A minibinder against a Thermus DNA-binding protein

The starting design was a helical minibinder of 85 residues that lay with its third and fourth helices against a DNA-binding protein from Thermus. Every structure and outcome described here came from computation, and no binding was measured.

The target sequence, possibly a single domain of the protein: MPGVEEPGRGRAFKRLLSVPEAAERLGLPVNAVYQFCRAKPEHPLFMPHIRLGKRVYIPPEALELWVQKNTVGLSEVSGEEAFWRQEGEALEE

The starting binder sequence: MKEELERKKRRVERLIKGMPKEIRREAMKFLRLISKPRDAKFNETMNQFDRVAELLKKEGDKTSKKILRIMVEAILLMARIMASQ

Folding the sequences together gives this model.
């Protein structure tokens, strides 16, 4: 019986990337990507990730953001801005 | 890529000459690690970056910000060189 529609065209949950998969997409060594994930959150090269026990996964959106932050001229906010930031927006007053 | 890395190394060497002794010492250690890009040293290179970055943050001047940017670019170049080998 036809009549069962596919679920709507809502946003599909994108598959998480393993560290080797993210490294392949970036053209970087696996260990380098792993170290970017291990960096402190304020590090300019920090790569956002999901940690499940000892395993690390990278949402595609996090990879895209990381590329934007480290692409000269593409993002108004560089990864370095978080590193230099002091408590709040000191320039405002 | 190796030529670009050498240019970045030399630029950092010039910029640190006017900085406190501790920054000069730790930055030179970072530059030595960068000079021979290899996977076995990447963790140590990242750790040394962190040490220099904390010292630069205490200075907070335009030169320190310029040095940090070049060091970030150097790490990315090191990683690209390692991937090409």
């Amino acid at each position: 019986m036809p009549g069962v529609e596919e679920p709507g065209r809502g946003r599909a949950f994108k598959r998480l990337l393993s560290v080797p998969e993210a490294a392949e997409r970036l053209g970087l060594p696996v260990n380098a990507v792993y170290q970017f994930c291990r960096a402190k959150p304020e590090h300019p090269l920090f790569m956002p990730h999901i940690r499940l026990g000892k395993r690390v996964y990278i949402p595609p959106e996090a990879l895209e953001l990381w590329v934007q932050k480290n692409t000269v001229g593409l993002s108004e906010v560089s990864g370095e801005e978080a590193f230099w930031r002091q408590e709040g927006e000191a320039l405002e007053e | 890529m190796k030529e670009e890395l050498e240019r970045k190394k030399r630029r950092v060497e010039r910029l640190i000459k006017g900085m406190p002794k501790e920054i000069r010492r730790e930055a030179m250690k970072f530059l030595r690690l960068i000079s021979k890009p290899r996977d076995a040293k990447f963790n140590e290179t990242m750790n040394q970056f962190d040490r220099v970055a904390e010292l630069l943050k205490k200075e907070g001047d335009k030169t320190s910000k310029k040095i940090l940017r070049i060091m970030v670019e150097a790490i990315l170049l090191m990683a690209r060189i390692m991937a090409s080998q």

On helix 3, the binder's F42 and M46 rested on a target helix around Q35 and F36, while its F49 met the target loop at H43 and P44. Binder N43 hydrogen-bonded to target N31 and Q35, and binder D50 to target H43. On helix 4, V72, I75 and L76 together covered a hydrophobic patch formed by the target's F36, P44, L45 and W66. The end of that helix reached target L28 and P29, and its earlier turns met target E80, F83 and W84. Each variant was compared with the working design, the best one up to that point, and all substitutions are in the binder.

The first variant, F49→Y, added a hydroxyl to the helix 3 ring that lay against target H43 and P44. It was predicted to be neutral and was not kept. Tyrosine held the same contacts, suggesting that either ring suits this loop. The pose shifted, with the backbone of binder D39 gaining a hydrogen bond to target N31 as binder N43 lost its own hydrogen bonds.

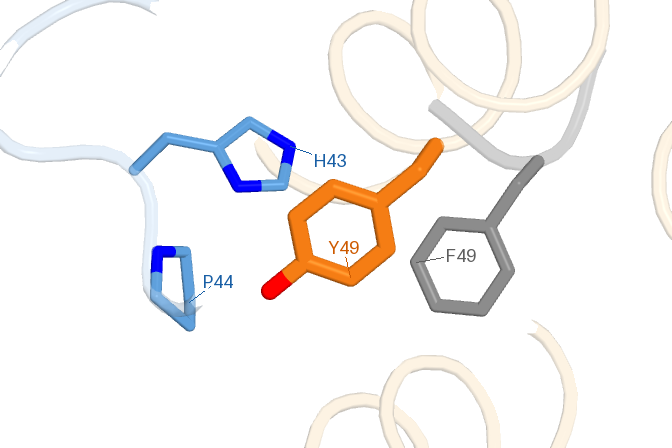
F49→Y beside target H43 and P44, with the old side chain gray, the new one orange and target residues blue. Throughout, dashed lines are the polar contacts of just the one model drawn; the text goes by what most predictions agree on, which may be fewer bonds.

M46→L altered the helix 3 methionine that sat on target Q35 and F36. This variant ranked worse. Leucine touched only Q35, and binder I75 also came away from target F36. A shorter, branched side chain probably follows this surface less well than flexible methionine.

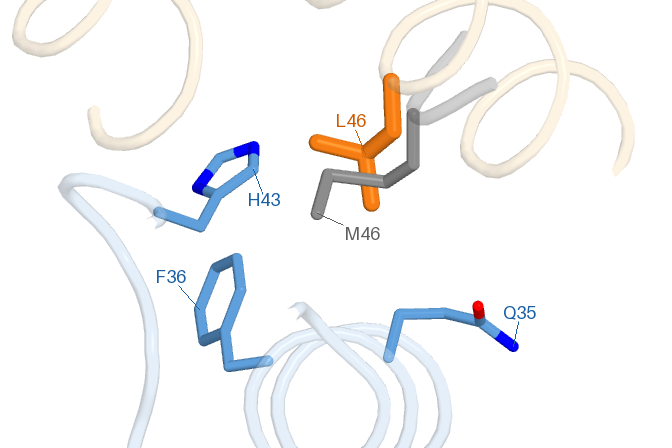
M46→L with target Q35, F36 and H43.

E4→R reversed a charge on helix 1, at a position with no steady target contact. The substitution was predicted to impair binding. Arginine found no partner either, though the pose moved, bringing binder R69 against target W84 and parting binder I75 from target F36. The contacts offer no clear cause.

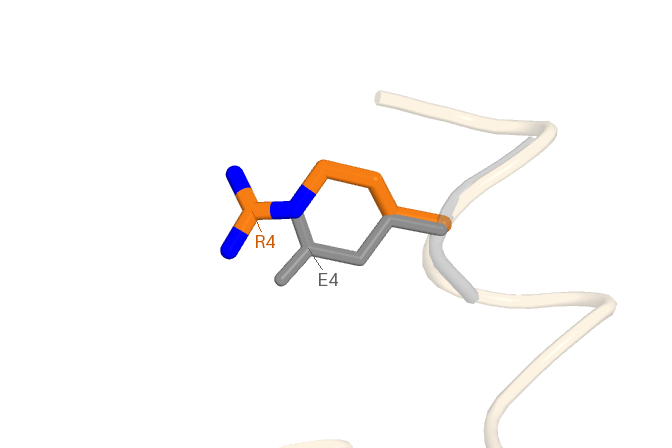
E4→R, with the old binder overlaid on the new pose and no target residue near enough to draw.

The next variant combined K65→E, V72→P, L76→E and A79→L, all on helix 4. K65 had rested on target W84, V72 on target P44 and L45, and L76 on target F36, L45 and W66, while A79 grazed target L28, P29 and A32. It ranked far worse, and no reliable pose emerged. Proline within a helix and a carboxylate on a hydrophobic patch are both plausible causes, but their effects cannot be separated.

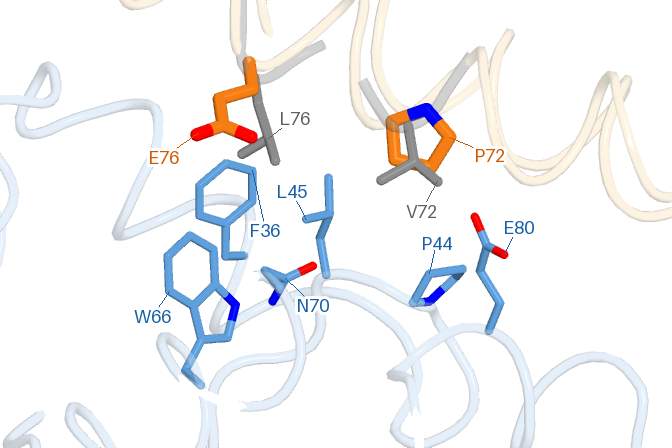
L76→E and V72→P overlaid on the earlier pose, near target F36, P44, L45 and W66.

D39→G removed a helix 3 side chain that only brushed target P29 and N31. The resulting binder was predicted to bind more weakly. The glycine backbone hydrogen-bonded to target N31, but binder N43 lost its bond to that residue and binder I75 left target F36. Glycine may also have loosened the helix.

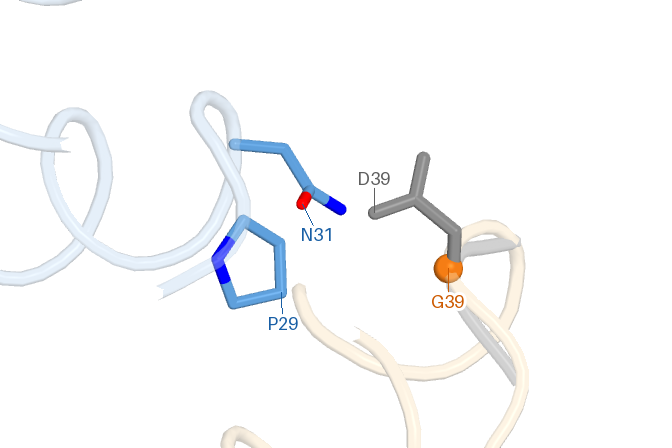
D39→G with target P29 and N31.

F49→M on helix 3 came together with L68→F, R69→K and R80→Y on helix 4. F49 had lain on target H43 and P44, L68 on target F83 and W84, and R69 had formed a salt bridge with target E80; R80 just reached target L28. The combination was inferior by the score. M49 kept only target H43, although F68 picked up target P44. K69 failed to keep the salt bridge, Y80 made only glancing contacts, and binder N43 lost its hydrogen bonds. Any of these changes could have contributed.

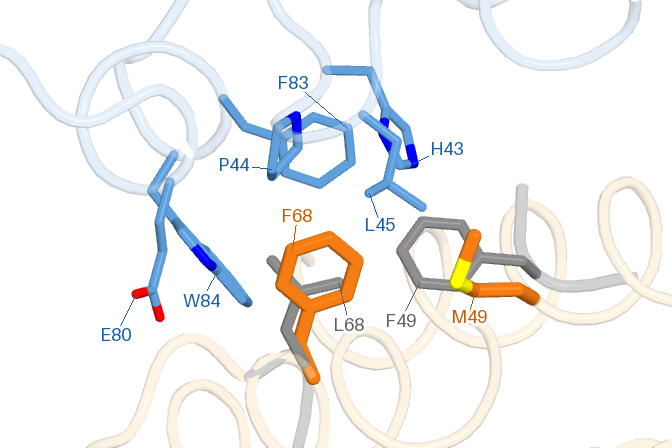
L68→F and F49→M near target H43, P44, F83 and W84.

Another variant joined P37→L, in a loop without steady target contact, to M46→L, K65→E and R69→K. The latter three residues had engaged target Q35 and F36, W84, and E80, respectively. The set was predicted to be strongly deleterious, and the binder could not be placed with confidence. M46→L had been unfavorable alone, but the share of each substitution here is unknown.

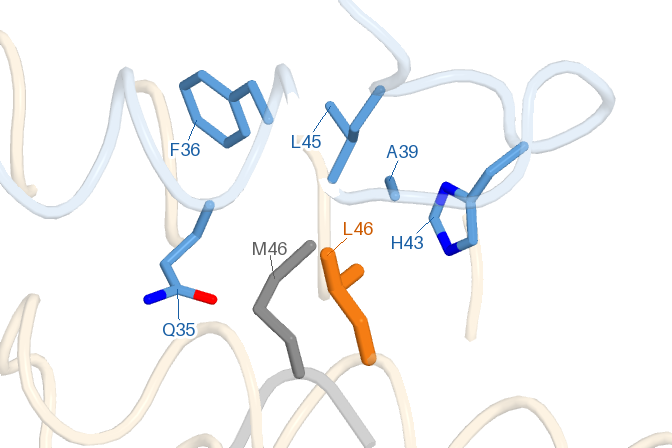
M46→L among target Q35, F36, H43 and L45.

E4→R and F49→Y were then combined with K66→R and R80→K on helix 4. Neither E4 nor K66 had a steady partner, F49 lay on target H43 and P44, and R80 skimmed target L28. This variant was predicted to bind more tightly and became the working design, with all four substitutions carried forward.

In the shifted pose, binder R4 formed a salt bridge with target E87 and a hydrogen bond with target Q86, and binder K80 lay against target F83 and E87. Y49 stayed on the loop and R66 remained free. Binder D39 gained a hydrogen bond to target N31, while binder N43 and D50 lost theirs. Positive side chains may suit the target's acidic tail, but E4→R alone had ranked worse and F49→Y alone had been neutral, so no single substitution can take the credit.

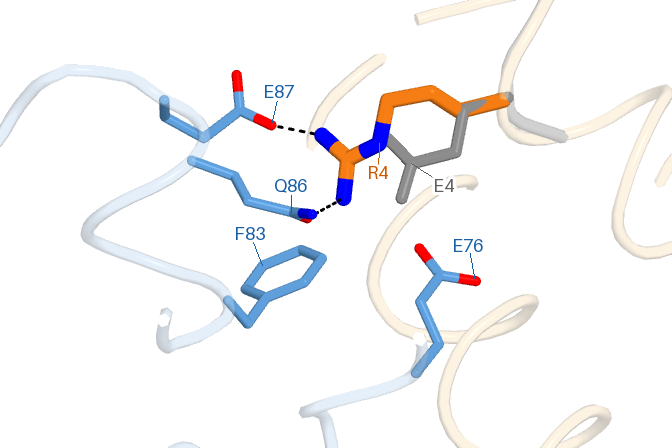
E4→R near target F83, Q86 and E87, with the old binder overlaid on the new pose.

On this background came R4→L, R11→E, M46→L and E73→Q. R4 had engaged target Q86 and E87, and M46 now touched target Q35, F36 and H43. R11 on helix 1 had no steady contact, and E73 on helix 4 barely reached target G73. The variant ranked worse. The pose moved and L4 made none of the arginine's contacts, while L46 kept the methionine's partners, E11 stayed free and Q73 brushed target V72. Loss of the salt bridge and a poorer leucine fit are both candidate explanations.

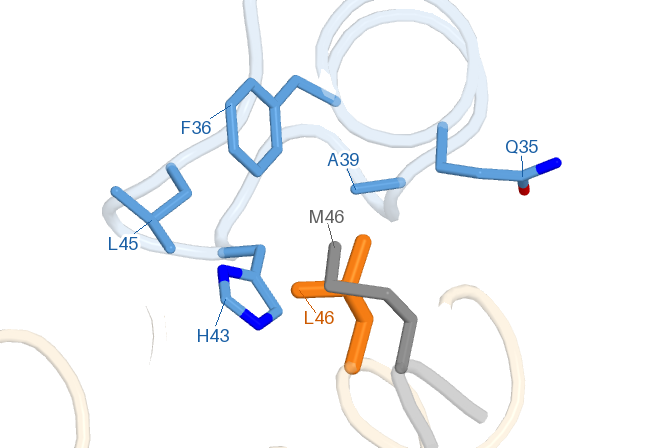
M46→L with target Q35, F36, A39 and H43.

F42→I, L76→F, K80→E and A83→G changed residues on both interface helices. F42 had covered target A32, Q35 and F36, and L76 target L45, W66 and F83. K80 had met target F83 and E87, and A83 target L28 and P29. Together they were predicted to impair binding severely, leaving no trustworthy pose. Reshaping hydrophobic contacts while placing an acid near target E87 may have been too much at once.

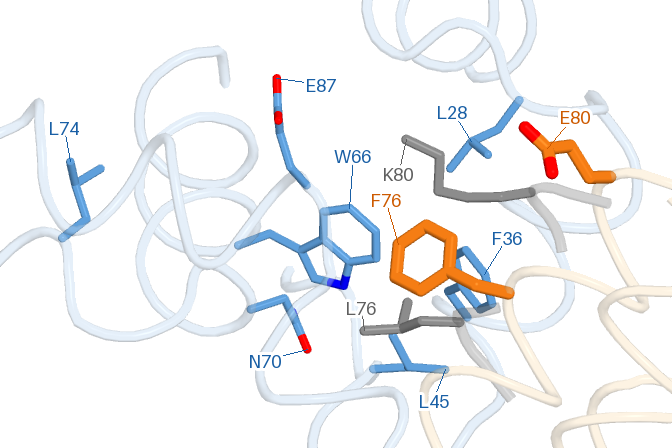
L76→F and K80→E near target L45, W66 and E87.

D39→T and N43→S on helix 3 were tried with K80→L and A83→I on helix 4. D39 had hydrogen-bonded to target N31, N43 had leaned on target Q35, K80 on target F83 and E87, and A83 on target L28 and P29. By the score this variant was far inferior, and its placement was uncertain. Isoleucine might crowd a spot that accommodated alanine, but that substitution was never isolated.

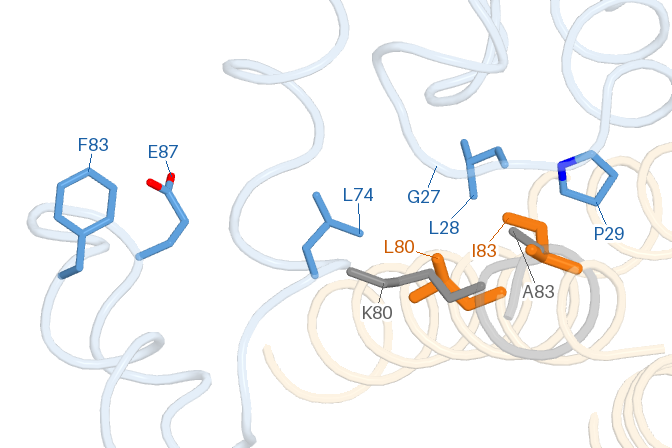
A83→I and K80→L near target L28, P29, F83 and E87.

Y49→M replaced the ring on target H43 and P44 with a flexible chain. The binder was predicted to bind much more weakly. Methionine still touched both residues, and the shifted pose even added contacts, including a salt bridge from binder D50 to target K40. The pattern of contacts therefore does not explain the loss. A flat aromatic face probably fits histidine and proline better, consistent with phenylalanine and tyrosine having been interchangeable.

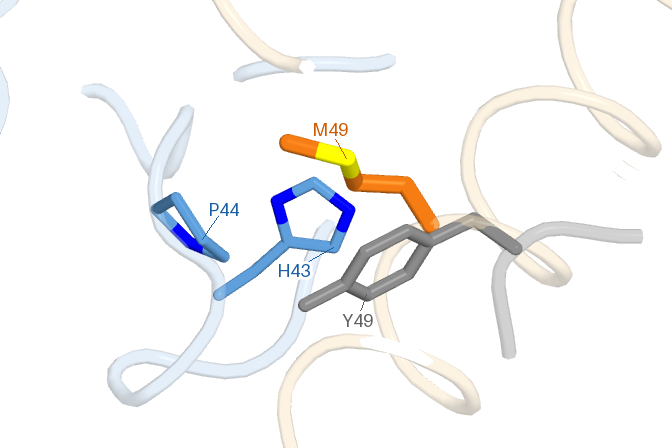
Y49→M against target H43 and P44.

L76→F enlarged the helix 4 residue that contacted target L45, W66 and F83. On its own, this substitution ranked far worse. The pose shifted, and phenylalanine retained only W66. The patch seems to need the size and shape of leucine, with hydrophobicity alone being insufficient.

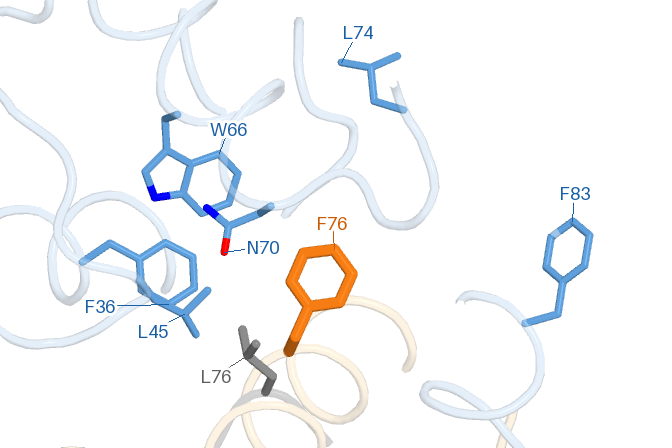
L76→F among target F36, L45, W66 and F83.

F42→Y put a hydroxyl on the helix 3 ring that covered target A32, Q35 and F36. It was predicted to be deleterious. Tyrosine gave up F36 and touched target N31 instead, while binder D39 lost its hold on N31 and binder M82 left target P29. Unlike position 49, this site may have no comfortable place for a hydroxyl.

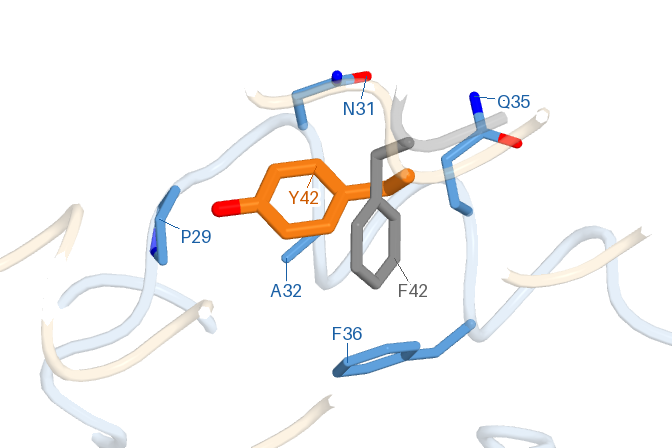
F42→Y with target N31, A32, Q35 and F36.

T45→S removed a methyl group from a helix 3 residue with no steady target contact. The variant ranked far better and was adopted as the working design. Serine made no steady contact either, but the pose changed. Binder R14 formed a salt bridge with target E93, binder N43 took over the hydrogen bond to target N31 from D39, and binder M82 left target P29. These exchanges do not readily explain so large a gain. The smaller side chain may have let helix 3 settle differently.

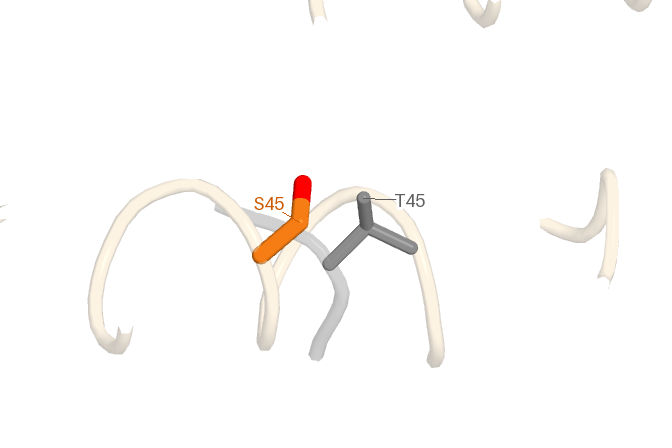
T45→S, with no target residue near enough to draw.

M46→L was tested again, now that the methionine spanned target Q35, F36, H43 and L45. The prediction was for weaker binding. Leucine kept the first three partners but missed L45, and the shifted pose lacked the salt bridge from binder R14. The contacts lost differed between backgrounds, but methionine again appeared the better fit.

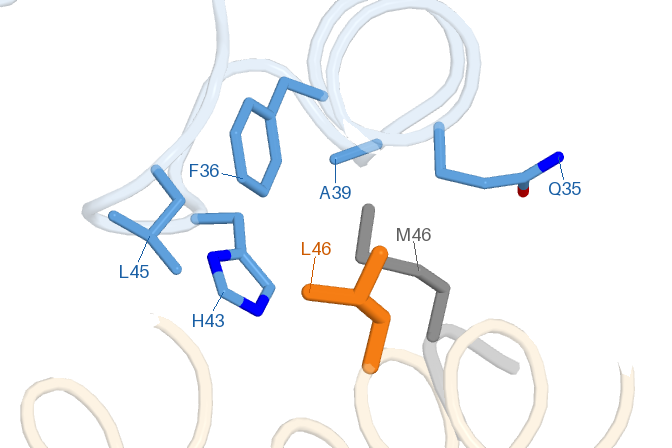
M46→L beside target Q35, F36, H43 and L45.

E73→K reversed the charge of a helix 4 residue that by then had no steady target contact. It ranked about the same and was not retained. Lysine only grazed target V72, as might be expected of a peripheral position. The pose shifted and binder R14 lost its salt bridge to target E93, with no evident cost.

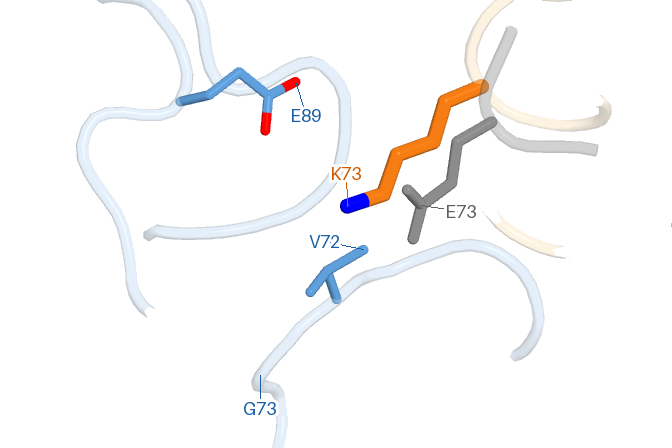
E73→K near target V72, G73 and E89.

R7→D, F42→Y, L76→R and L77→R were introduced together. R7 on helix 1 and L77 on helix 4 had no steady target contacts, whereas F42 covered target A32, Q35 and F36, and L76 lay on target L45 and W66. Binding was predicted to be greatly impaired, and no dependable pose was found. F42→Y had already been unfavorable alone, and a charge at position 76 would probably suit the hydrophobic patch poorly, though its effect was not isolated.

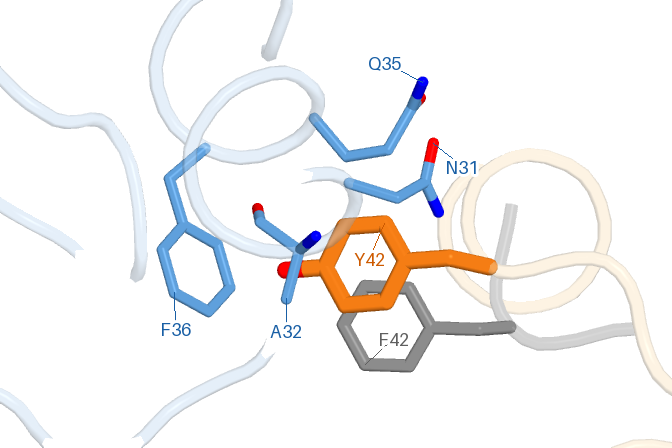
F42→Y overlaid on the earlier pose, with target N31, A32, Q35 and F36.

R14→K shortened the helix 1 side chain that formed the salt bridge with target E93. This was predicted to be neutral, so the working design stayed as it was. Lysine made no steady contact, and in the shifted pose binder R66 paired with target E80. The bridge to E93 thus appeared dispensable, or at least replaceable.

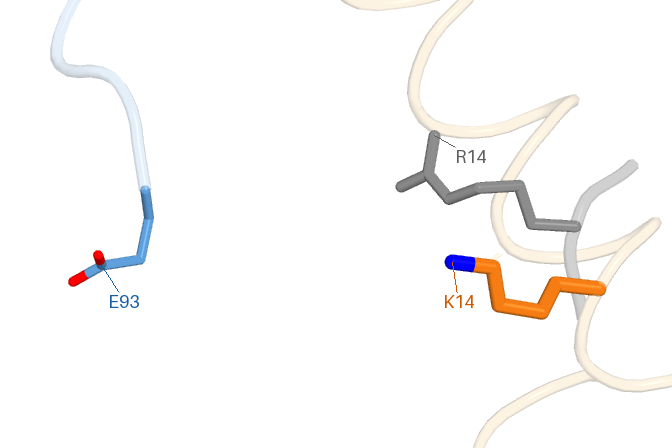
R14→K with target E93.

The best design overall was the one obtained with T45→S, which also carried E4→R, F49→Y, K66→R and R80→K. It ranked far better than the start, and its interface was predicted with confidence.

The final binder sequence: MKERLERKKRRVERLIKGMPKEIRREAMKFLRLISKPRDAKFNESMNQYDRVAELLKKEGDKTSKRILRIMVEAILLMAKIMASQ

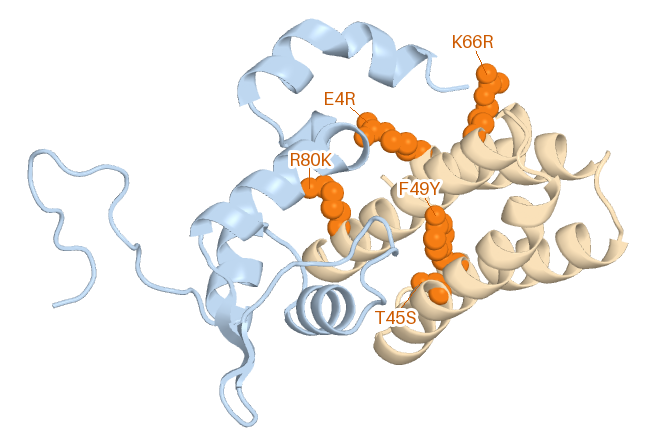
The final complex, with the target pale blue, the binder pale orange and side chains that differ from the start as orange spheres.

The predictions favor a binder whose third and fourth helices fit closely over the target's F36, H43, P44, L45 and W66. The clearest preferences on the binder are phenylalanine at 42 over target A32, Q35 and F36, methionine at 46 reaching from target Q35 to L45, an aromatic ring at 49 on target H43 and P44, and leucine at 76 on target L45 and W66. Binder V72, I75 and A83 complete the hydrophobic face, though none was changed alone, and binder D39 and N43 provide a polar edge at target N31. Serine is favored over threonine at binder position 45, apparently for an indirect reason.

Salt bridges to the target's acidic tail came and went with the pose and look secondary. The predictions argue against tyrosine at binder position 42, leucine at 46, methionine at 49, phenylalanine at 76 and glycine at 39. Less certainly, since these appeared only in combinations, they also disfavor proline at binder position 72 and a charged side chain at 76.